# Reading a minibinder interface on a Devosia DUF6950 protein

The target is a DUF6950 domain-containing protein from Devosia, and the sequence shown may be one domain of it.

Target sequence: MPWPPAIPARVPGWERAFVAVMTEQLALPFGWSPDAHCLGTPALLCVGMTGVDPMHGFKRHSTEAAAWKQLFKLGFSDVEGALQAVFPEISPLLARRGDCGILDQEVEGRPSIATFVIMGSQAVGRSPRGPVYVPVGALRRCFAIGAP

Starting minibinder, 66 residues: NVNPADAKYLLKEFDKKKEFMYAILGTEEFSEVAGVSAEELRKMSDEEMKEFIVQNSVTVKSFLEN

Predicted complex (target, then binder):
């Protein structure tokens, strides 16, 4: 099956799936877990809101190393490149609830690209110190989850 | 445990995919294979990591491919 798959429009009632995914994801400890997606919360939102797994054809991972190795073998340098390959980029001014974006942060003294989910006027990301909220305008890049 | 061709390949991959290289090598799974603390690997400077990759090129390449 070709990758990345075409991402369809959000299904009717996508708002309920959005709430369910975000409630679960924000309750998780920071870091990798078997319930995490290698593209993070945006991929889980895509599954819930559109019915399509953007990593269709990829093995679900039992270890953190396996998850990162999969993206490494595809040729990506970082999660930013992977998100760009799967989701259309949009202006932060056009991003809406359920879309995502990225921002640079620091984890354990090393630069890291953090994924944020747009809730409305603010976006939420996970960090070692818990959820972080920023204005959507602060995001460096935004990506649409679901075709228009 | 050293192969110069592997080392050359891995250093090029490190320069291109540094974030993922640190993420992969800093796992407990790799730590068990290499016999090196994951915490130590995550704290390495880029130059220290490059030296580690050269000195352990066969193990690193095998892990990435497996």
């Amino acid at each position: 099956m070709p990758w990345p798959p075409a991402i369809p429009a959000r299904v009717p009632g996508w708002e309920r799936a959005f709430v369910a995914v975000m409630t679960e994801q924000l309750a998780l400890p920071f870091g990798w877990s078997p319930d995490a997606h290698c593209l993070g919360t945006p991929a889980l939102l895509c599954v819930g809101m559109t019915g399509v797994d953007p990593m269709h054809g990829f093995k679900r991972h039992s270890t953190e190393a396996a998850a990162w190795k999969q993206l490494f073998k595809l040729g990506f340098s970082d999660v930013e490149g992977a998100l760009q390959a799967v989701f259309p980029e949009i202006s932060p001014l056009l991003a809406r609830r359920g879309d995502c974006g990225i921002l640079d942060q620091e984890v354990e003294g090393r630069p890291s690209i953090a994924t944020f989910v747009i809730m409305g006027s603010q976006a939420v990301g996970r960090s070692p110190r818990g959820p972080v909220y920023v204005p959507v305008g602060a995001l460096r890049r935004c990506f649409a989850i679901g075709a228009p | 445990n050293v192969n110069p061709a592997d080392a050359k390949y891995l250093l090029k991959e490190f320069d291109k995919k540094k974030e993922f290289m640190y993420a992969i090598l800093g796992t407990e799974e790799f730590s068990e294979v290499a016999g090196v603390s994951a915490e130590e690997l995550r704290k390495m400077s880029d130059e220290e990591m490059k030296e580690f990759i050269v000195q352990n090129s066969v193990t690193v390449k095998s892990f990435l491919e497996n």

The target's site includes a helical face bearing Ala65, Trp68, Lys69, Phe72 and Lys73, a loop from Gly75 to Asp78, and a nearby stretch from Glu108 to Ile113.

All structures and changes in binding here are computational predictions, not measurements. Each variant adds mutations to the reference, the best binder so far, and is compared with it. Mutated residues always belong to the binder.

## The target's loop and its surroundings

Problem: What happens with glutamate in place of Lys17, in a loop, and leucine in place of Glu29, in helix 3?

Solution: Predicted affinity is far lower, and the reference stays. Lys17 lies against the target's Phe72, Gly75 and Ser77 and hydrogen-bonds to the Phe72 backbone, while Glu29 hydrogen-bonds to the target's Thr63. The variant has no reliable placement. Glutamate cannot donate a bond to a backbone carbonyl and leucine has no polar group, so either loss could matter.

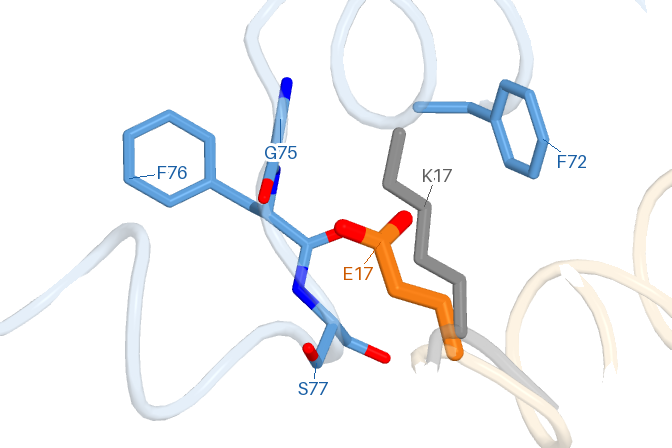
Glutamate in place of Lys17, overlaid on the reference pose near target Phe72, Gly75 and Ser77, with the old side chain gray, the new one orange and target residues blue. These views use one predicted model apiece and draw its polar contacts as dashes; the text counts only contacts that most of the models share.

Problem: How does the binder fare with alanine in place of Glu19, in helix 2, and arginine in place of the terminal Asn66?

Solution: The modelled interaction is about as strong as before, so neither mutation is kept. Alanine removes a negative charge beside the target's Asp78 but hardly reaches the surface. Arg66 makes backbone hydrogen bonds with target Lys69 and Lys73, while binder Glu65 loses its bond to Lys73. Gains and losses may cancel.

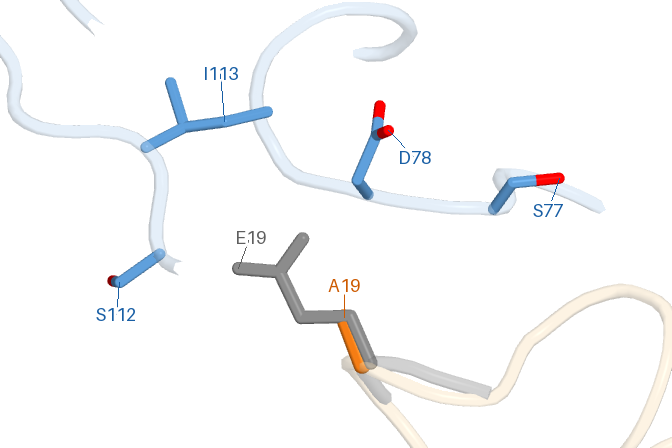
Alanine in place of Glu19, with target Ser77, Asp78, Ser112 and Ile113.

Problem: What about tryptophan in place of Glu19, with glutamate in place of the loop residue Met44?

Solution: Predicted affinity barely moves, and the reference is unchanged. Trp19 rests against the target's Trp68, Asp78 and Val79, and position 44 keeps its backbone bond to target Arg110. Removing the charge at 19, even with added bulk, appears insufficient.

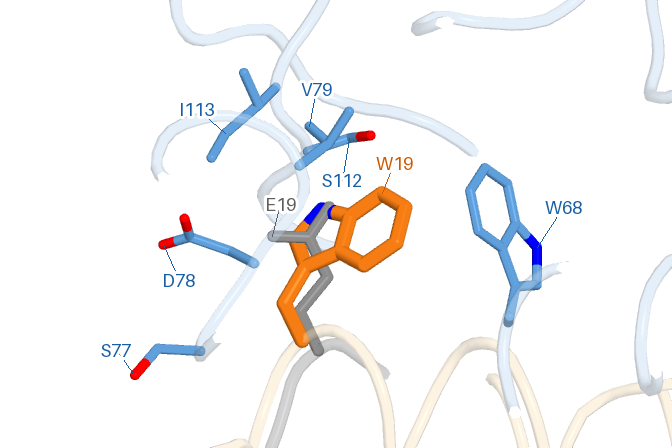
Tryptophan in place of Glu19, with target Trp68, Asp78 and Val79.

Problem: What follows from arginine in place of Lys17 and glutamine in place of Glu19?

Solution: The modelled interaction gets stronger, and this variant becomes the reference. Arg17 extends lysine's hydrogen bonding from the backbone of target Phe72 to those of Gly75 and Phe76. Gln19 removes the repulsion with target Asp78 and bonds to Ser112 and the backbones of Val79 and Ile113.

Unlike alanine or tryptophan, an amide can both donate and accept side-chain hydrogen bonds, which plausibly suits this pocket. The mutations share the credit, and the gain comes despite lost salt bridges from binder Arg42 and Asp46 to target Glu108 and Arg110.

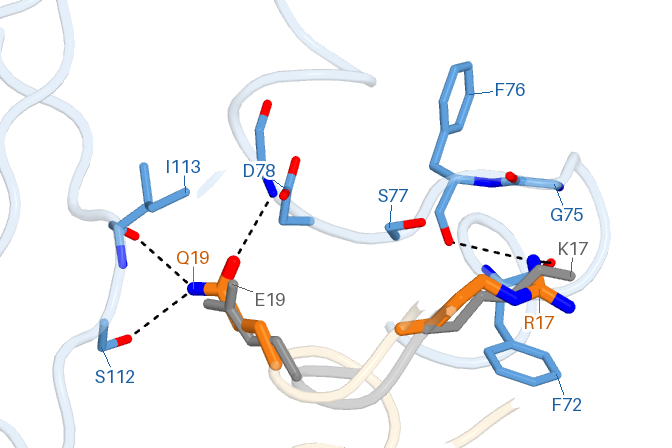
Arginine in place of Lys17 and glutamine in place of Glu19, with target Phe72, Gly75, Phe76, Asp78, Val79, Ser112 and Ile113.

Problem: What is the effect of histidine in place of Arg17 and valine in place of Ile24, in helix 2?

Solution: Predicted affinity is much lower, and both mutations are dropped. No dependable pose emerges. Histidine may be too short to reproduce arginine's backbone bonds, and valine may underfill the space Ile24 occupies against the target's Trp68, Lys69 and Phe72.

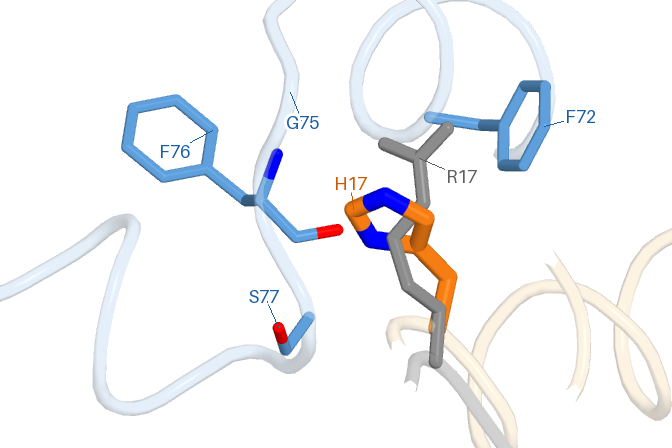
Histidine in place of Arg17, with target Phe72, Gly75, Phe76 and Ser77.

## The flanks and the aromatic patch

Problem: At the binder's C-terminus, what comes of aspartate in place of Glu65 and serine in place of Asn66?

Solution: This pair gives higher predicted affinity and is carried forward. Asp65 gives up a backbone bond to target Lys73. However, where Asn66 only grazed the target, Ser66 makes backbone bonds with Lys69 and Lys73 and a further hydrogen bond to Lys69. Binder Arg42 also settles against target Glu108. A small hydroxyl probably suits the target's lysines, though serine is not tested alone.

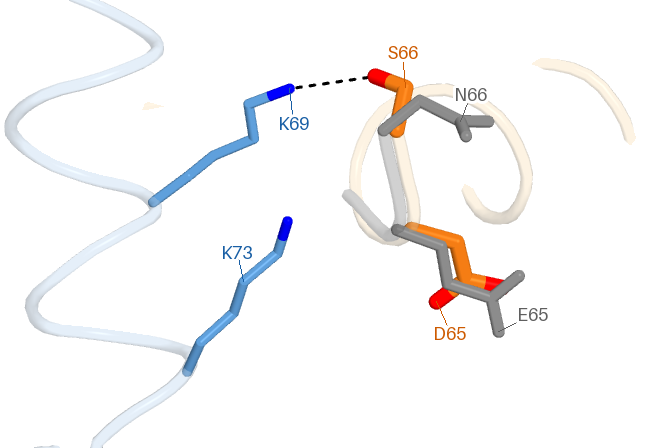
Serine in place of Asn66 and aspartate in place of Glu65, with target Lys69 and Lys73.

Problem: In helix 4, what do phenylalanine in place of Leu41 and methionine in place of Lys43 do?

Solution: The modelled interaction gets weaker, so the reference stands. Leu41 has no lasting target contact, whereas Phe41 gains a backbone bond to target Arg110. Position 43 remains peripheral. Elsewhere, binder Gln19 loses its bonds to target Ser112 and Ile113, which may outweigh the gain.

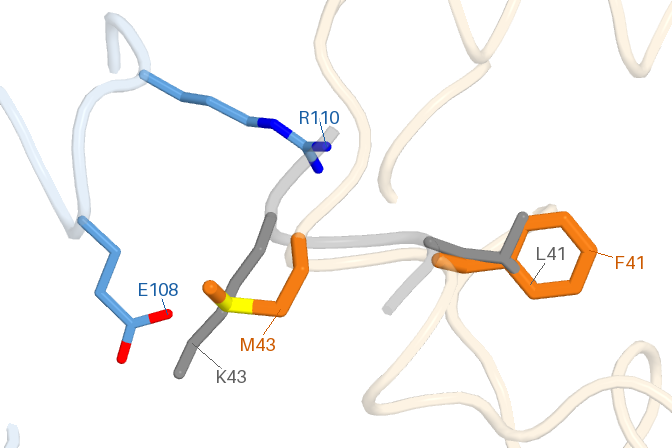
Methionine in place of Lys43 and phenylalanine in place of Leu41, with target Glu108 and Arg110.

Problem: How does leucine in place of the loop residue Lys18, with lysine in place of Ile24, affect binding?

Solution: The result is far lower predicted affinity, and the variant is discarded. Its position on the target is uncertain. Lys18 only brushes target Ser77, so suspicion falls on position 24, where a positive charge would meet the rings of target Trp68 and Phe72 beside the like-charged Lys69.

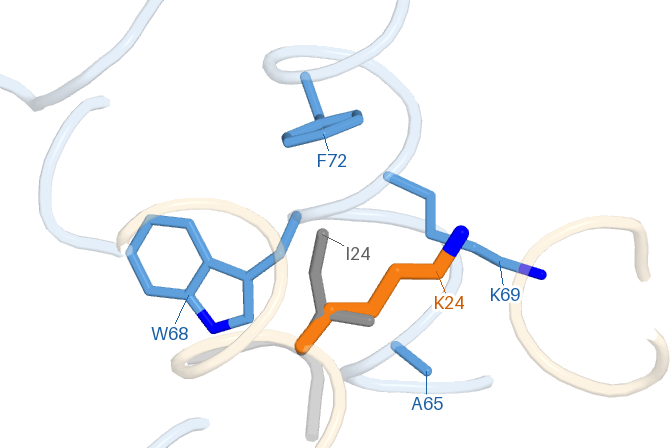
Lysine in place of Ile24, overlaid on the reference pose with target Ala65, Trp68, Lys69 and Phe72.

Problem: What results from arginine in place of Lys18 and leucine in place of Arg42, in helix 4?

Solution: Predicted affinity is lower, and neither mutation stays. Position 18 trades a glancing contact with target Ser77 for one with Pro111. Leu42 retains the backbone bond to target Arg110 but loses arginine's contact with Glu108. A greasy side chain may suit this charged flank poorly, although these small changes do not establish the cause.

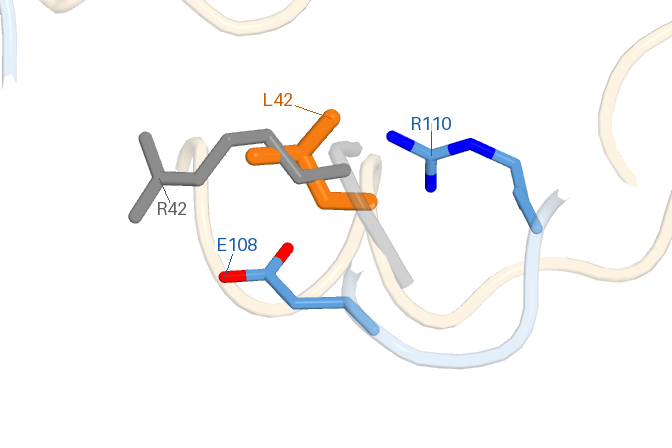
Leucine in place of Arg42, with target Glu108 and Arg110.

Problem: What happens with tyrosine in place of Ile24 and lysine in place of Leu64, in helix 5?

Solution: The modelled interaction gets much weaker, leaving the reference in place. Both original residues cover the target's Phe72, and the variant cannot be positioned with confidence. Tyrosine may crowd the patch, while lysine puts charge on it. Smaller, charged and larger replacements for Ile24 all fare badly, suggesting a close fit, though each comes with another mutation.

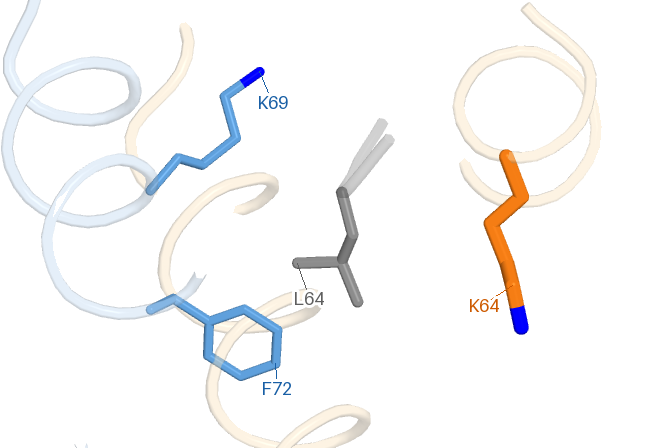
Lysine in place of Leu64, overlaid on the reference pose with target Lys69 and Phe72.

Problem: What is the outcome of arginine in place of Phe20, in helix 2, and asparagine in place of Arg42?

Solution: Predicted affinity is roughly unchanged, and the reference is retained. The binder, however, docks differently. Phe20 normally nestles among target residues including Trp68, Leu71, Phe72, Phe76 and Val79. Arg20 instead forms a salt bridge with target Glu24, and Asn42 leaves the target's Glu108 and Arg110 to bond with its Glu15. The tie therefore does not show that the original pocket accepts arginine.

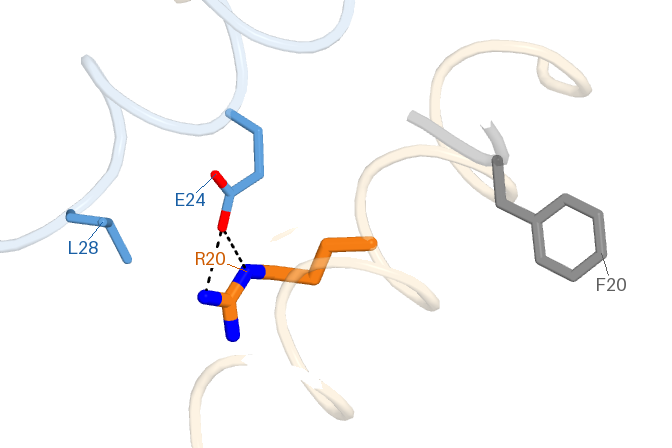
Arginine in place of Phe20, with target Glu24 and Leu28 and the reference binder overlaid on the variant's pose.

## Polar edges of the site

Problem: What follows from glutamine in place of Glu29 and glutamate in place of Asp65?

Solution: Predicted affinity is higher, making this the new reference. Gln29 keeps glutamate's packing on target Thr63 and Ala65 and adds a hydrogen bond to the Ala65 backbone. Binder position 65, back to its starting residue, only skims target Lys73 before and after. The amide's new bond is thus the likelier explanation.

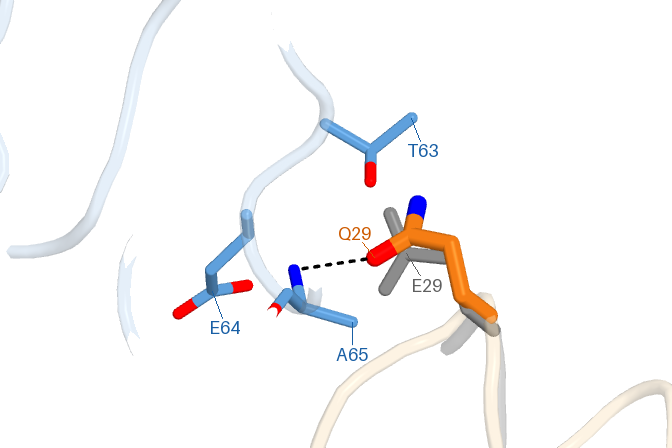
Glutamine in place of Glu29, with target Thr63, Glu64 and Ala65.

Problem: How does the binder respond to tryptophan in place of Phe14, in helix 1, and proline in place of Tyr22, in helix 2?

Solution: The modelled interaction gets stronger, and both mutations join the reference. Phe14 has no consistent target contact, but Trp14 reaches target Arg110, and broad aromatic rings generally pair well with arginine. Pro22 touches Arg110, as tyrosine does.

The binder also seems to reseat. Its Gln19 gains a backbone-to-backbone bond with target Ser77 and packing on Val79. Its Arg42 regains the salt bridge to target Glu108 while losing the backbone bond to Arg110, and its Phe20 leaves target Phe72. Neither mutation can be credited alone.

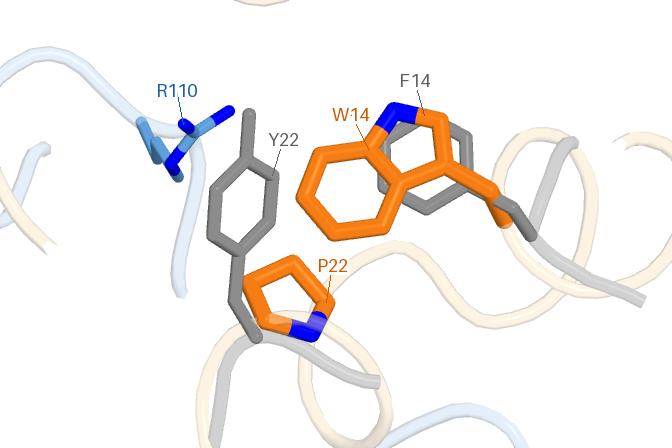
Proline in place of Tyr22 and tryptophan in place of Phe14, with target Arg110.

Problem: What do alanine in place of Arg42 and aspartate in place of Glu65 change?

Solution: The modelled interaction holds about level, and the variant is not adopted. Ala42 loses the salt bridge to target Glu108. Asp65 loses the backbone bond to target Lys73 that Glu65 makes in the current reference, and binder Phe63 stops packing on target Lys69. These contacts appear dispensable, so losing Arg42 may not by itself explain the leucine variant's decline.

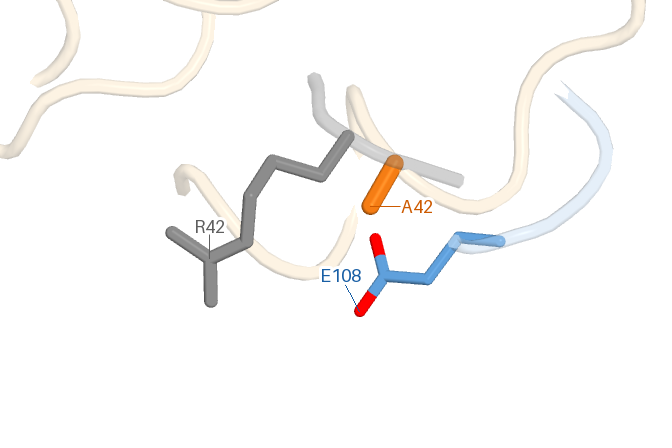
Alanine in place of Arg42, with target Glu108.

Problem: What about arginine in place of Lys16, in helix 1, and tyrosine in place of Arg17?

Solution: Predicted affinity is far lower, and the reference stays. Position 16 keeps its backbone bond to target Ser77. Tyr17 still lies along the target's loop but lacks arginine's bonds to the backbones of Phe72 and Phe76. Together with the glutamate and histidine variants, this suggests that position 17 needs a long, positively charged hydrogen-bond donor.

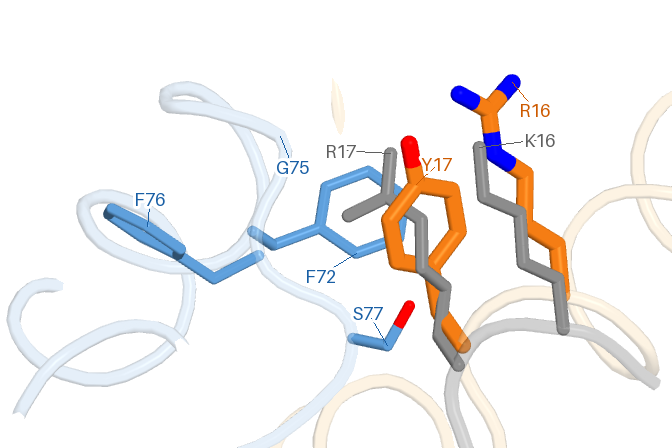
Tyrosine in place of Arg17 and arginine in place of Lys16, with target Phe72, Gly75, Phe76 and Ser77.

Problem: What is the effect of leucine in place of Pro22 and tyrosine in place of Ser66?

Solution: The modelled interaction gets much weaker, so both mutations are set aside. Leu22 still touches target Arg110, but Tyr66 loses serine's bond to target Lys69. Binder Trp14 leaves Arg110, and binder Arg17 and Gln19 lose bonds to the backbones of target Phe76 and Ser77. Binder Phe20 regains target Phe72 and Arg42 its backbone bond to Arg110, apparently without compensating. Proline may help hold the favored seating, but tyrosine could also be responsible.

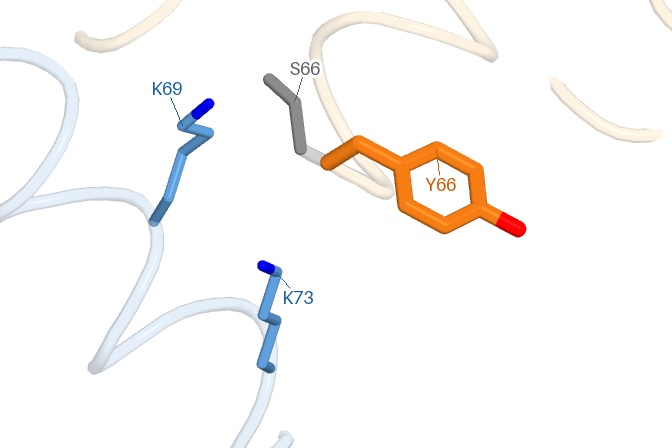
Tyrosine in place of Ser66, with target Lys69 and Lys73.

## What this target wants from a binder

The best design is the variant that introduces Trp14 and Pro22, and it also carries Arg17, Gln19, Gln29 and Ser66. Its predicted affinity is far higher than the starting binder's, and its interface is modelled with confidence.

Final sequence: NVNPADAKYLLKEWDKRKQFMPAILGTEQFSEVAGVSAEELRKMSDEEMKEFIVQNSVTVKSFLES

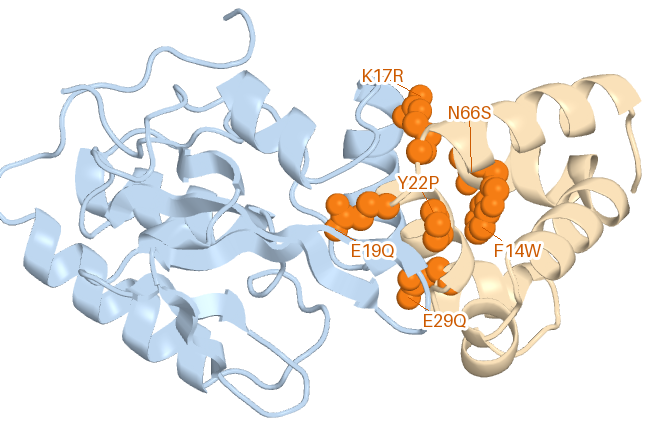
The final complex, with the target pale blue, the binder pale orange and side chains that differ from the start as orange spheres.

The predictions favor a hydrophobic center, with binder Phe20, Met21, Ile24 and Leu64 covering the patch around target Trp68 and Phe72. Around it, they favor arginine at 17 for the target loop's backbone, neutral amides at 19 and 29, and a small hydroxyl at 66 beside target Lys69. Tryptophan at 14 with proline at 22 suits target Arg110, while the Glu108 salt bridge seems optional.

They disfavor charge in the hydrophobic center, resizing Ile24, acidic or ring-bearing residues at 17, and leucine at 22 combined with tyrosine at 66. Because every variant carries paired mutations, these preferences for individual positions remain inferences.